Designing a minibinder against Immunity protein 51

The site on Immunity protein 51 from Methylobacteriaceae posed an awkward chemical problem. It was mostly loop, with acidic, basic and hydrophobic side chains intermingled, so a binder had to cover the greasy groups without leaving polar ones stranded. All structures and binding outcomes here were computed, and none came from an assay.

The target sequence, possibly one domain of the protein, was: MAAGPSTDRETYAPFILGRSLLLVDPGLTAKAGIFRRRTGWIGNGYDWQSVATTVLTMRHPDMSGRIAFDSSADMFVARGDPADLIILAGAMRTAYHDDGLLTDVLSRAVLD

The starting design, a helical binder of 79 residues, was: SEEFEEALEELREMVKEARDLVVDFLQGEDVDIEEVEEQLEEIADFYDYLVDEFPGDKEQFDDLGEGREKLVDVLAENQ

This is the structural model for those sequences.
């Protein structure tokens, strides 16, 4: 299991789970169309951070204080304990591959 | 200007190439880290060149400088 099959890489695709949780192109912008349906959203790394913040609030409120974000326009980055990142990775993968869920999360992400 | 747009596209390609290598490294590929670090320094040098040559256009490439800095951080964290 050390050099491992690509199971962990495929399990959370397109997110990359290492010491942090990452999303980069091409996966980052592949969903930009859903984001751009709303004024002010373009689907960049900061916008995916807003998705993560909302998912944590909805599903894992106790964990939200333990996740630190460090995203840029080109990259979504979340840092935290390995067990917390595994949970976040699963939730983000689910939202990524379910357009209805992603749309619902984005509808809740507007804070002002 | 055509000169600025060519330089900006070059910077974009440099960042994309470095990012692809960092991603490969994180996914367990055999990547020459010294080469990636050298590429990241070349990006910083080219970014500084653009700041000096095209200061009025800085807003158009600031994100690429930020992206480069994140790649440096991610690479360092995972070594």
């Amino acid at each position: 299991m050390a050099a491992g099959p690509s199971t962990d890489r495929e399990t959370y695709a397109p997110f990359i789970l290492g010491r942090s949780l990452l999303l980069v192109d091409p996966g980052l912008t592949a969903k930009a169309g859903i984001f751009r349906r709303r004024t002010g959203w373009i689907g960049n790394g900061y916008d995916w951070q807003s998705v993560a913040t909302t998912v944590l609030t909805m599903r894992h409120p106790d964990m939200s204080g333990r996740i630190a974000f460090d995203s840029s326009a080109d990259m979504f980055v979340a840092r935290g304990d390995p067990a917390d990142l595994i949970i976040l990775a699963g939730a983000m993968r689910t939202a990524y591959h379910d357009d209805g869920l992603l749309t619902d999360v984005l509808s809740r992400a507007v804070l002002d | 200007s055509e000169e600025f747009e060519e330089a900006l596209e070059e910077l974009r390609e440099m960042v994309k190439e470095a990012r692809d290598l960092v991603v490969d490294f994180l996914q367990g590929e055999d990547v020459d880290i010294e080469e990636v670090e050298e590429q990241l320094e070349e990006i910083a040098d080219f970014y500084d060149y653009l700041v000096d040559e095209f200061p009025g256009d800085k807003e158009q490439f600031d994100d690429l400088g930020e992206g480069r800095e994140k790649l440096v951080d991610v690479l360092a964290e995972n070594q």

Its first and third helices faced the target. Each variant was built on and compared with the template, meaning the best design up to that point. Every swap was in the binder.

The first variant put tyrosine in place of the binder's Arg19, which lay on helix 1 against target Val24. Its predicted grip on the target loosened sharply. No reliable bound arrangement emerged, so I could only infer that a rigid ring was a poor substitute for a long, flexible cation there.

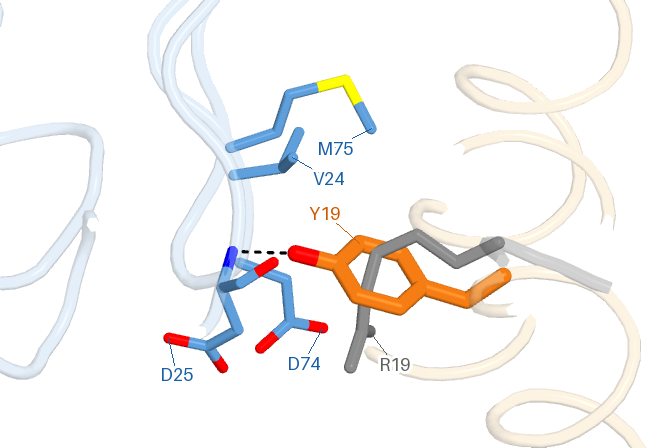
Tyrosine in place of binder Arg19, with the old side chain gray, the new one orange, and target Val24, Asp25, Asp74 and Met75 blue. Here and below, any dashes link polar atoms that lie close in one sampled model; the text follows the consensus of the predictions, so the two can differ.

Next came glutamine in place of binder Arg19 and, on helix 3, phenylalanine in place of Glu66 and lysine in place of Gly67. Glu66 had hydrogen-bonded to target Tyr46 and rested on target Ser72, while Gly67 grazed target Ser72 and Asp74. The variant was predicted to underperform the template. Its placement was uncertain, and I could not divide the blame among the swaps.

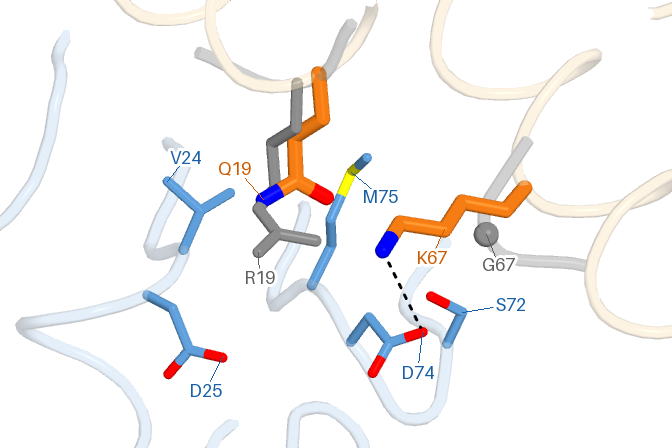
Glutamine in place of binder Arg19 and lysine in place of Gly67, with target Val24, Asp25, Ser72 and Asp74.

Phenylalanine in place of Glu66 was then tried alone, removing the carboxylate that met target Tyr46. Carrying it, the binder formed a weaker computed interaction than the template did. There was no dependable model of the complex, but a bulky hydrophobe may have been unwelcome beside the target's hydroxyl groups.

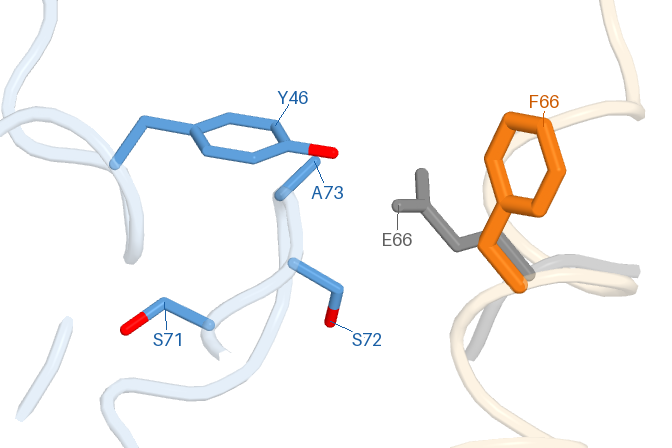
Phenylalanine in place of Glu66, with target Tyr46, Ser71, Ser72 and Ala73.

Farther along helix 3, arginine in place of Glu77 reversed a charge that had been paired with target Arg79. With this swap, predicted binding went down. The new contacts could not be trusted, though turning a salt bridge into a meeting of cations was the likely cost.

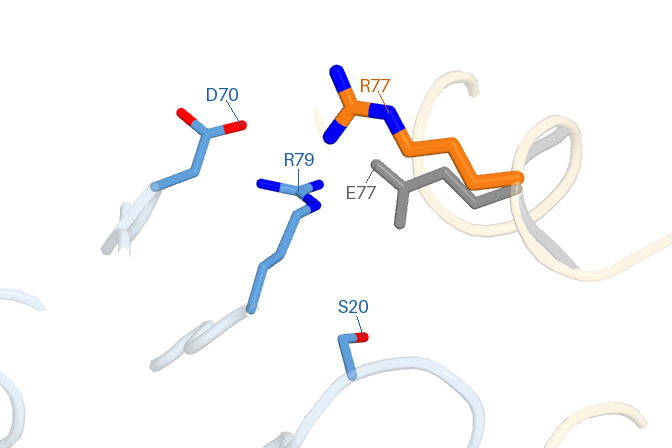
Arginine in place of Glu77, laid onto the template's pose, with target Ser20, Asp70 and Arg79.

Tyrosine in place of binder Arg19 returned, with valine in place of Glu66 and alanine in place of Val74. The old residues had touched target Val24, Tyr46 and Leu22, respectively. The modelled grip loosened greatly, and no clear pose remained. The tyrosine had been very costly alone, so this said little about its companions.

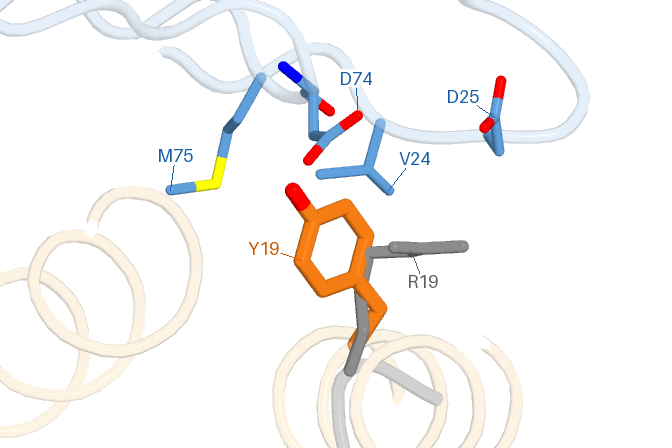
Tyrosine in place of binder Arg19 in the triple variant, with target Val24, Asp25, Asp74 and Met75.

Methionine in place of binder Arg19 offered target Val24 a flexible but uncharged neighbor. This binder fell far short of the template in the prediction. It had no convincing pose, but the result suggested that arginine supplied more than an aliphatic stalk, perhaps an attraction to the target's nearby Asp25 and Asp74.

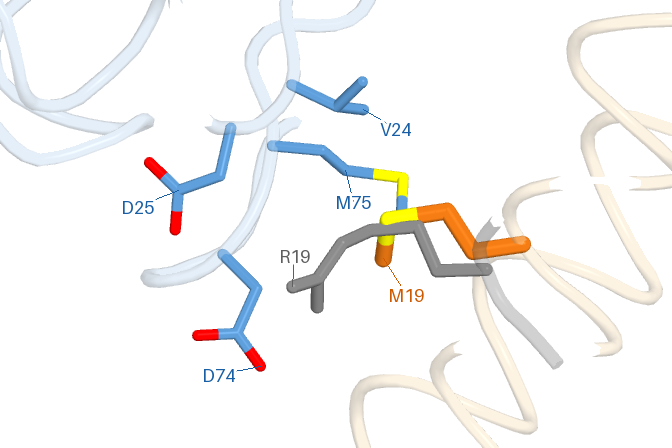
Methionine in place of binder Arg19, with target Val24, Asp25, Asp74 and Met75.

Another variant combined isoleucine in place of Leu26, asparagine in place of Asp63 and lysine in place of Glu77. Leu26, on helix 1, had brushed target Ile16 and Leu22; Asp63, on helix 3, lay against target Ala73; Glu77 paired with target Arg79. The computed interaction was weaker than the template's. Ile26 settled against both hydrophobes, Lys77 bridged to target Asp70, and binder Lys70 hydrogen-bonded to that aspartate's backbone. However, Asn63 merely grazed target Asp74, and Lys77 pressed against the like-charged Arg79, which may have outweighed those gains.

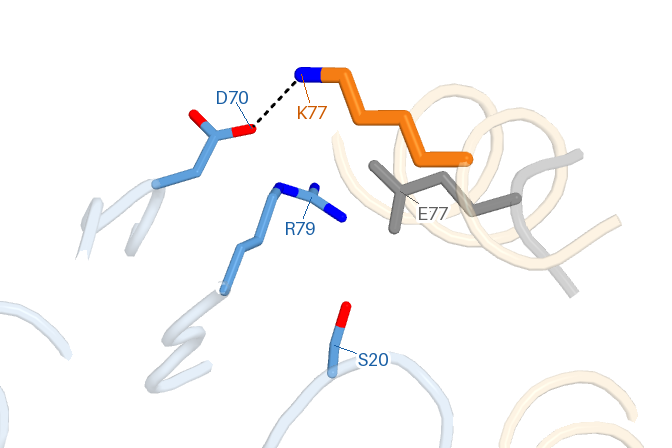
Lysine in place of Glu77, with target Ser20, Asp70 and Arg79.

Lysine in place of Glu77 was next joined by tryptophan in place of binder Arg19 and asparagine in place of Gln27. On helix 1, Gln27 had leaned on target Arg9 and hydrogen-bonded to it through the binder backbone. The predicted grip slackened severely. The geometry was unresolved, but the loss agreed with earlier swaps at binder positions 19 and 77, leaving asparagine's part unknown.

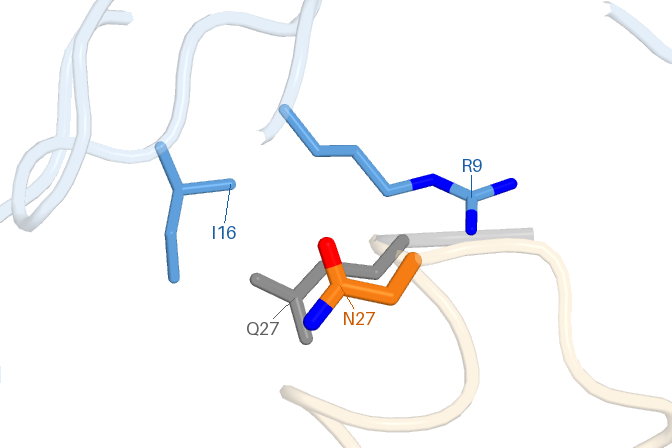
Asparagine in place of Gln27, laid onto the template's pose, with target Arg9 and Ile16.

Three swaps on helix 3 followed: methionine in place of Leu71, glutamate in place of Asp73 and aspartate in place of Glu77. Leu71 had contacted target Met75, Asp73 sat near target Asp70, and Glu77 reached target Arg79. The binder was computed to trail the template and could not be placed reliably. Since every charge was preserved, side-chain length or shape probably mattered.

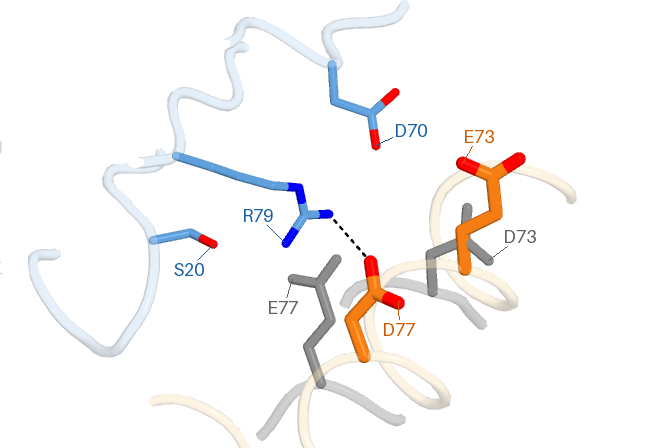
Aspartate in place of Glu77 and glutamate in place of Asp73, with target Ser20, Asp70 and Arg79.

Tyrosine in place of Gln27 revisited the residue beside target Arg9. Carrying it, the binder formed a far stronger predicted interaction than the template. The backbone hydrogen bond disappeared, but the ring lay against both Arg9 and Ile16 of the target. Elsewhere, binder Asp24 gained a salt bridge to target Arg9, Lys70 met target Met75, and Glu77 met the target's own Arg19. An aromatic face suits both guanidinium and aliphatic neighbors, which probably helped seat the helix. This variant became the template.

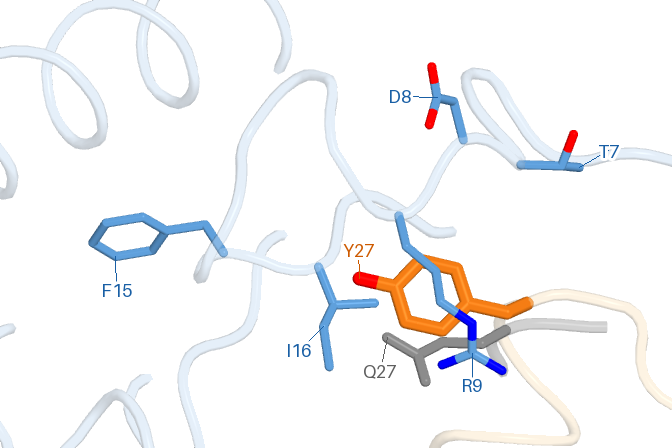
Tyrosine in place of Gln27, with target Thr7, Arg9, Phe15 and Ile16.

Valine in place of Glu77 changed a residue that now touched target Arg19, hydrogen-bonded to target Ser20 and paired with target Arg79. With it applied, expected binding dropped steeply. Val77 still touched target Arg19 and bonded to it through the binder backbone, but that apparently could not replace the carboxylate's polar contacts.

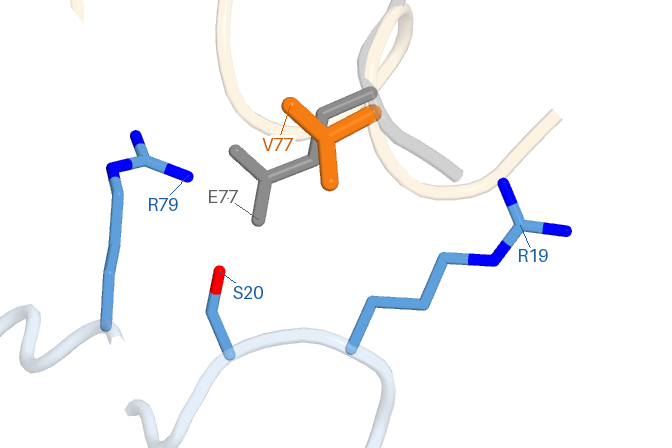
Valine in place of Glu77, with target Arg19, Ser20 and Arg79.

The next variant had aspartate in place of Tyr27, aspartate in place of Glu29 and isoleucine in place of Gly67. Tyr27 had covered target Arg9 and Ile16, the loop residue Glu29 paired with that arginine, and Gly67 skimmed target Ser72 and Asp74. The computed grip loosened drastically. Without a credible pose I suspected the lost ring, though either other swap could have contributed.

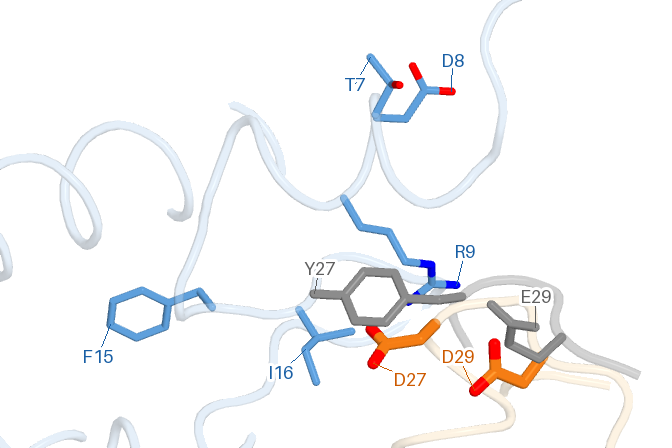
Aspartates in place of Tyr27 and Glu29, with target Thr7, Asp8, Arg9 and Ile16.

Helix 3 then received glutamate in place of Asp63, lysine in place of Glu66 and lysine in place of Asp73. Those acids had, respectively, touched target Ala73, bonded to target Tyr46 and sat near target Asp70. The binder outperformed the template in the prediction. Glu63 kept the contact with Ala73 and hydrogen-bonded to its backbone and to Tyr46, while Lys66 hardly met the target. Lys73 lay against target Arg79 despite their like charges. Longer reach at position 63 and less repulsion from Asp70 were both plausible reasons, and all three swaps entered the template.

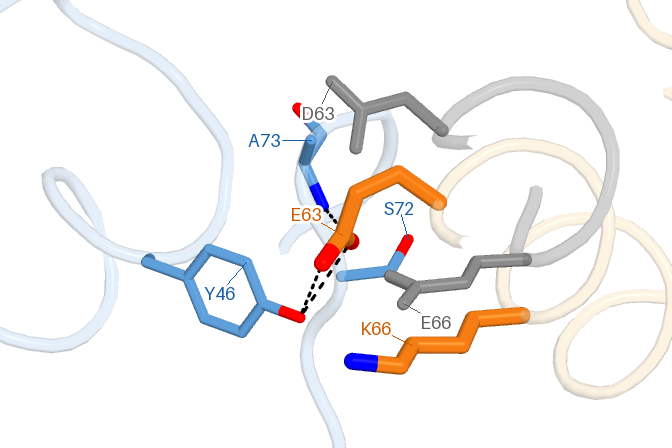
Glutamate in place of Asp63 and lysine in place of Glu66, with target Tyr46, Ser72 and Ala73.

Arginine in place of Tyr27, aspartate in place of Glu63 and arginine in place of Lys73 altered the partners of target Arg9, Tyr46 and Arg79, respectively. The modelled interaction was much weaker than the template's. Arg27 stayed against Arg9 but lost target Ile16, and binder Glu29 lost its salt bridge. Asp63 kept the hydrogen bonds but lay close to the like-charged target Asp74, while Arg73, still near Arg79, bridged to target Asp70. The disruption around Arg9 seemed the likeliest cause, although it was not isolated.

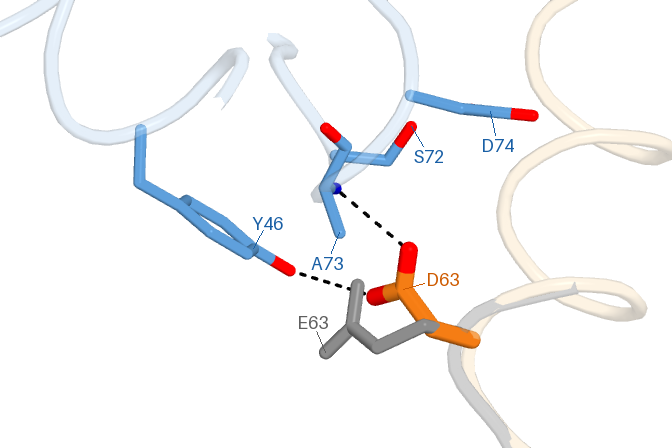
Aspartate in place of Glu63, with target Tyr46, Ser72, Ala73 and Asp74.

Phenylalanine in place of Leu26, which now rested on target Ile16, came with aspartates in place of Glu63 and Glu77, the partners of target Tyr46 and Arg79. With these swaps, predicted binding fell a long way. No trustworthy pose explained it, but shortening both acids might have strained the polar contacts along helix 3.

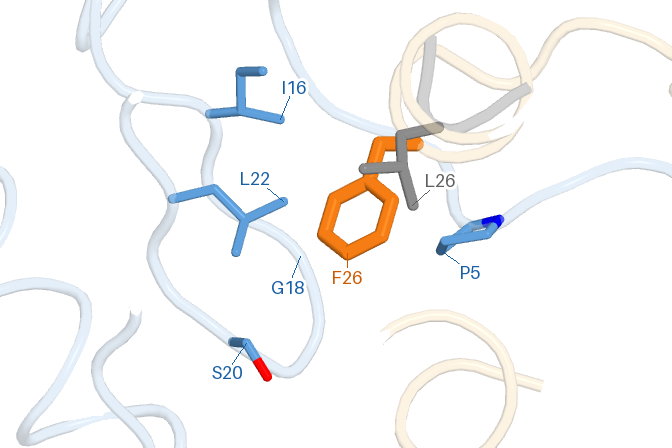
Phenylalanine in place of Leu26, with target Pro5, Ile16, Gly18, Ser20 and Leu22.

Threonine in place of Gly67 added a side chain where the binder had only brushed target Ser72. The predicted grip tightened. Thr67 hydrogen-bonded to target Ser72 and Asp74 and nestled against the latter, so a small hydroxyl-bearing residue seemed to fill a polar gap. It was carried forward in the template.

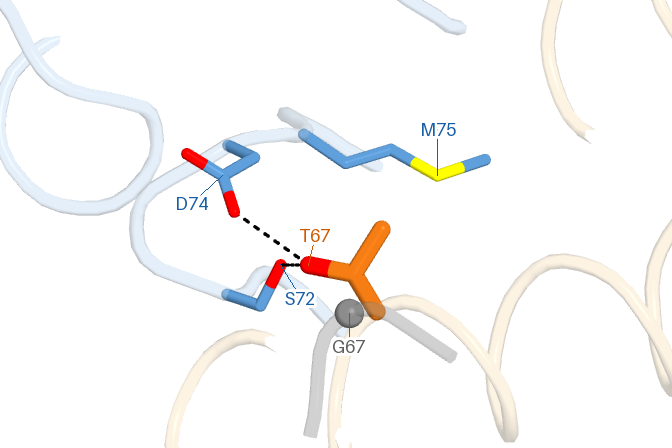
Threonine in place of Gly67, with target Ser72, Asp74 and Met75.

Phenylalanine in place of Leu26, the neighbor of target Ile16, was then assessed alone. The binder was predicted to do worse than the template. The ring reached target Ile16, Gly18 and Leu22, and binder Val74 picked up target Met75, but Glu77 lost its hold on target Arg19 and Ser20. The added bulk may have shifted the binder, buying hydrophobic contact at the expense of a better fit elsewhere.

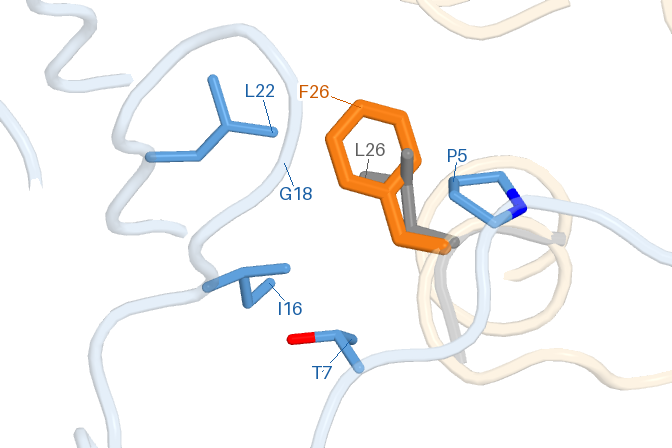
Phenylalanine in place of Leu26, with target Pro5, Thr7, Ile16, Gly18 and Leu22.

Arginine in place of Lys70 changed the cation that paired with target Asp70 and lay against target Met75. The computed interaction roughly matched that of the template, which was retained. Arg70 kept those contacts and added a hydrogen bond to the Asp70 backbone, and binder Phe25 met target Ala2. Either cation apparently served, with no clear return on the extra contacts.

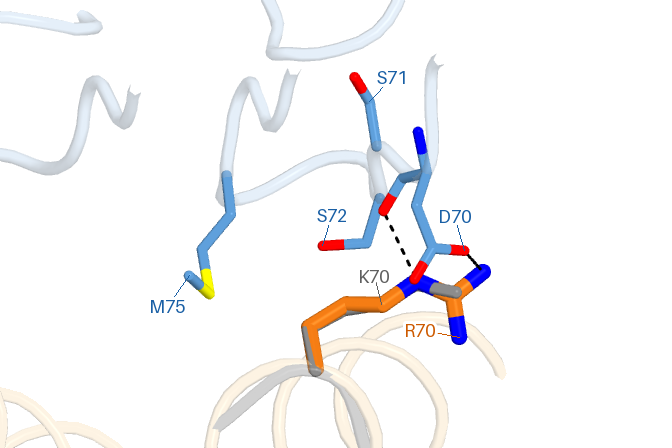
Arginine in place of Lys70, with target Asp70, Ser71, Ser72 and Met75.

Glutamine in place of Asn78 lengthened a helix 3 amide that touched target Pro5 and Arg19 and bonded to the latter's backbone. Predicted binding stayed about flat, and the template stood. Gln78 kept the hydrogen bond but lost the packing, while binder Asp24 gained a salt bridge to target Arg9, so the changes may have offset each other.

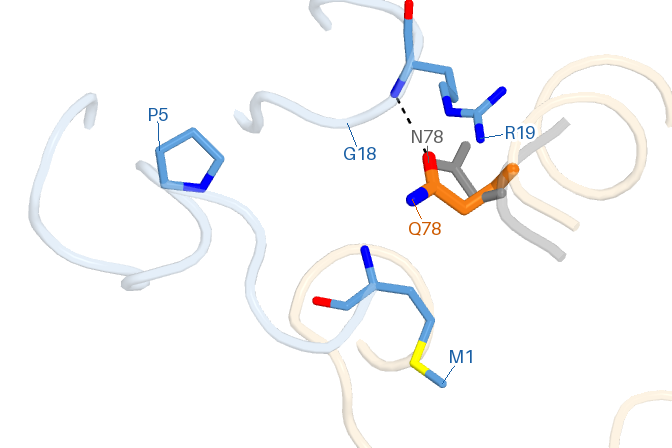
Glutamine in place of Asn78, with target Met1, Pro5, Gly18 and Arg19.

The best design overall therefore carried Tyr27, Glu63, Lys66, Thr67 and Lys73. It was predicted to bind far better than the starting design, with a confidently modelled interface.

Its sequence was: SEEFEEALEELREMVKEARDLVVDFLYGEDVDIEEVEEQLEEIADFYDYLVDEFPGDKEQFDELGKTREKLVKVLAENQ

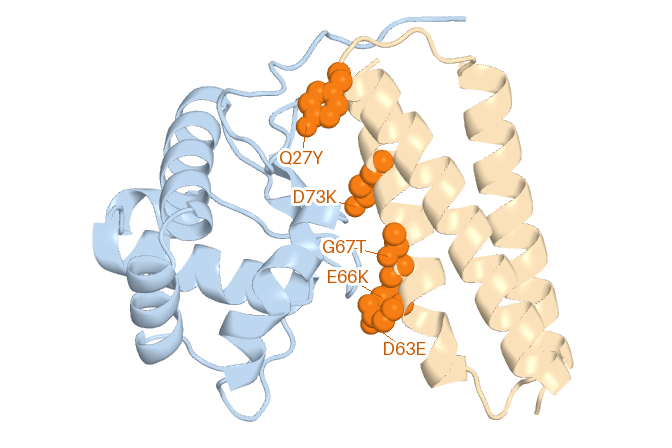
The whole final complex, with the target pale blue, the binder pale orange, and side chains that differ from the start as orange spheres.

On helix 1, the predictions favored tyrosine at position 27, spanning target Arg9 and Ile16, with the aliphatic Val23 and Leu26 also against Ile16. They favored keeping binder Arg19 beside target Val24. In the final model, Glu29 paired with target Arg9, while binder Phe25 and loop residues 30 to 32 held the target's N-terminus through packing and backbone hydrogen bonds, an arrangement no swap tested directly.

On helix 3, they favored threonine at 67 for target Ser72 and Asp74, either cation at 70 for target Asp70, glutamate at 77 for target Ser20 and Arg79, and either amide at 78 for the target backbone. Glutamate at 63, reaching target Tyr46, was favored together with lysines at 66 and 73, while Leu71 and Val74 gave hydrophobic cover to target Met75 and Leu22. The predictions argued against replacing binder Arg19, removing or reversing the charge at 77, putting phenylalanine at 26 or 66 and, less certainly, shortening the interface glutamates.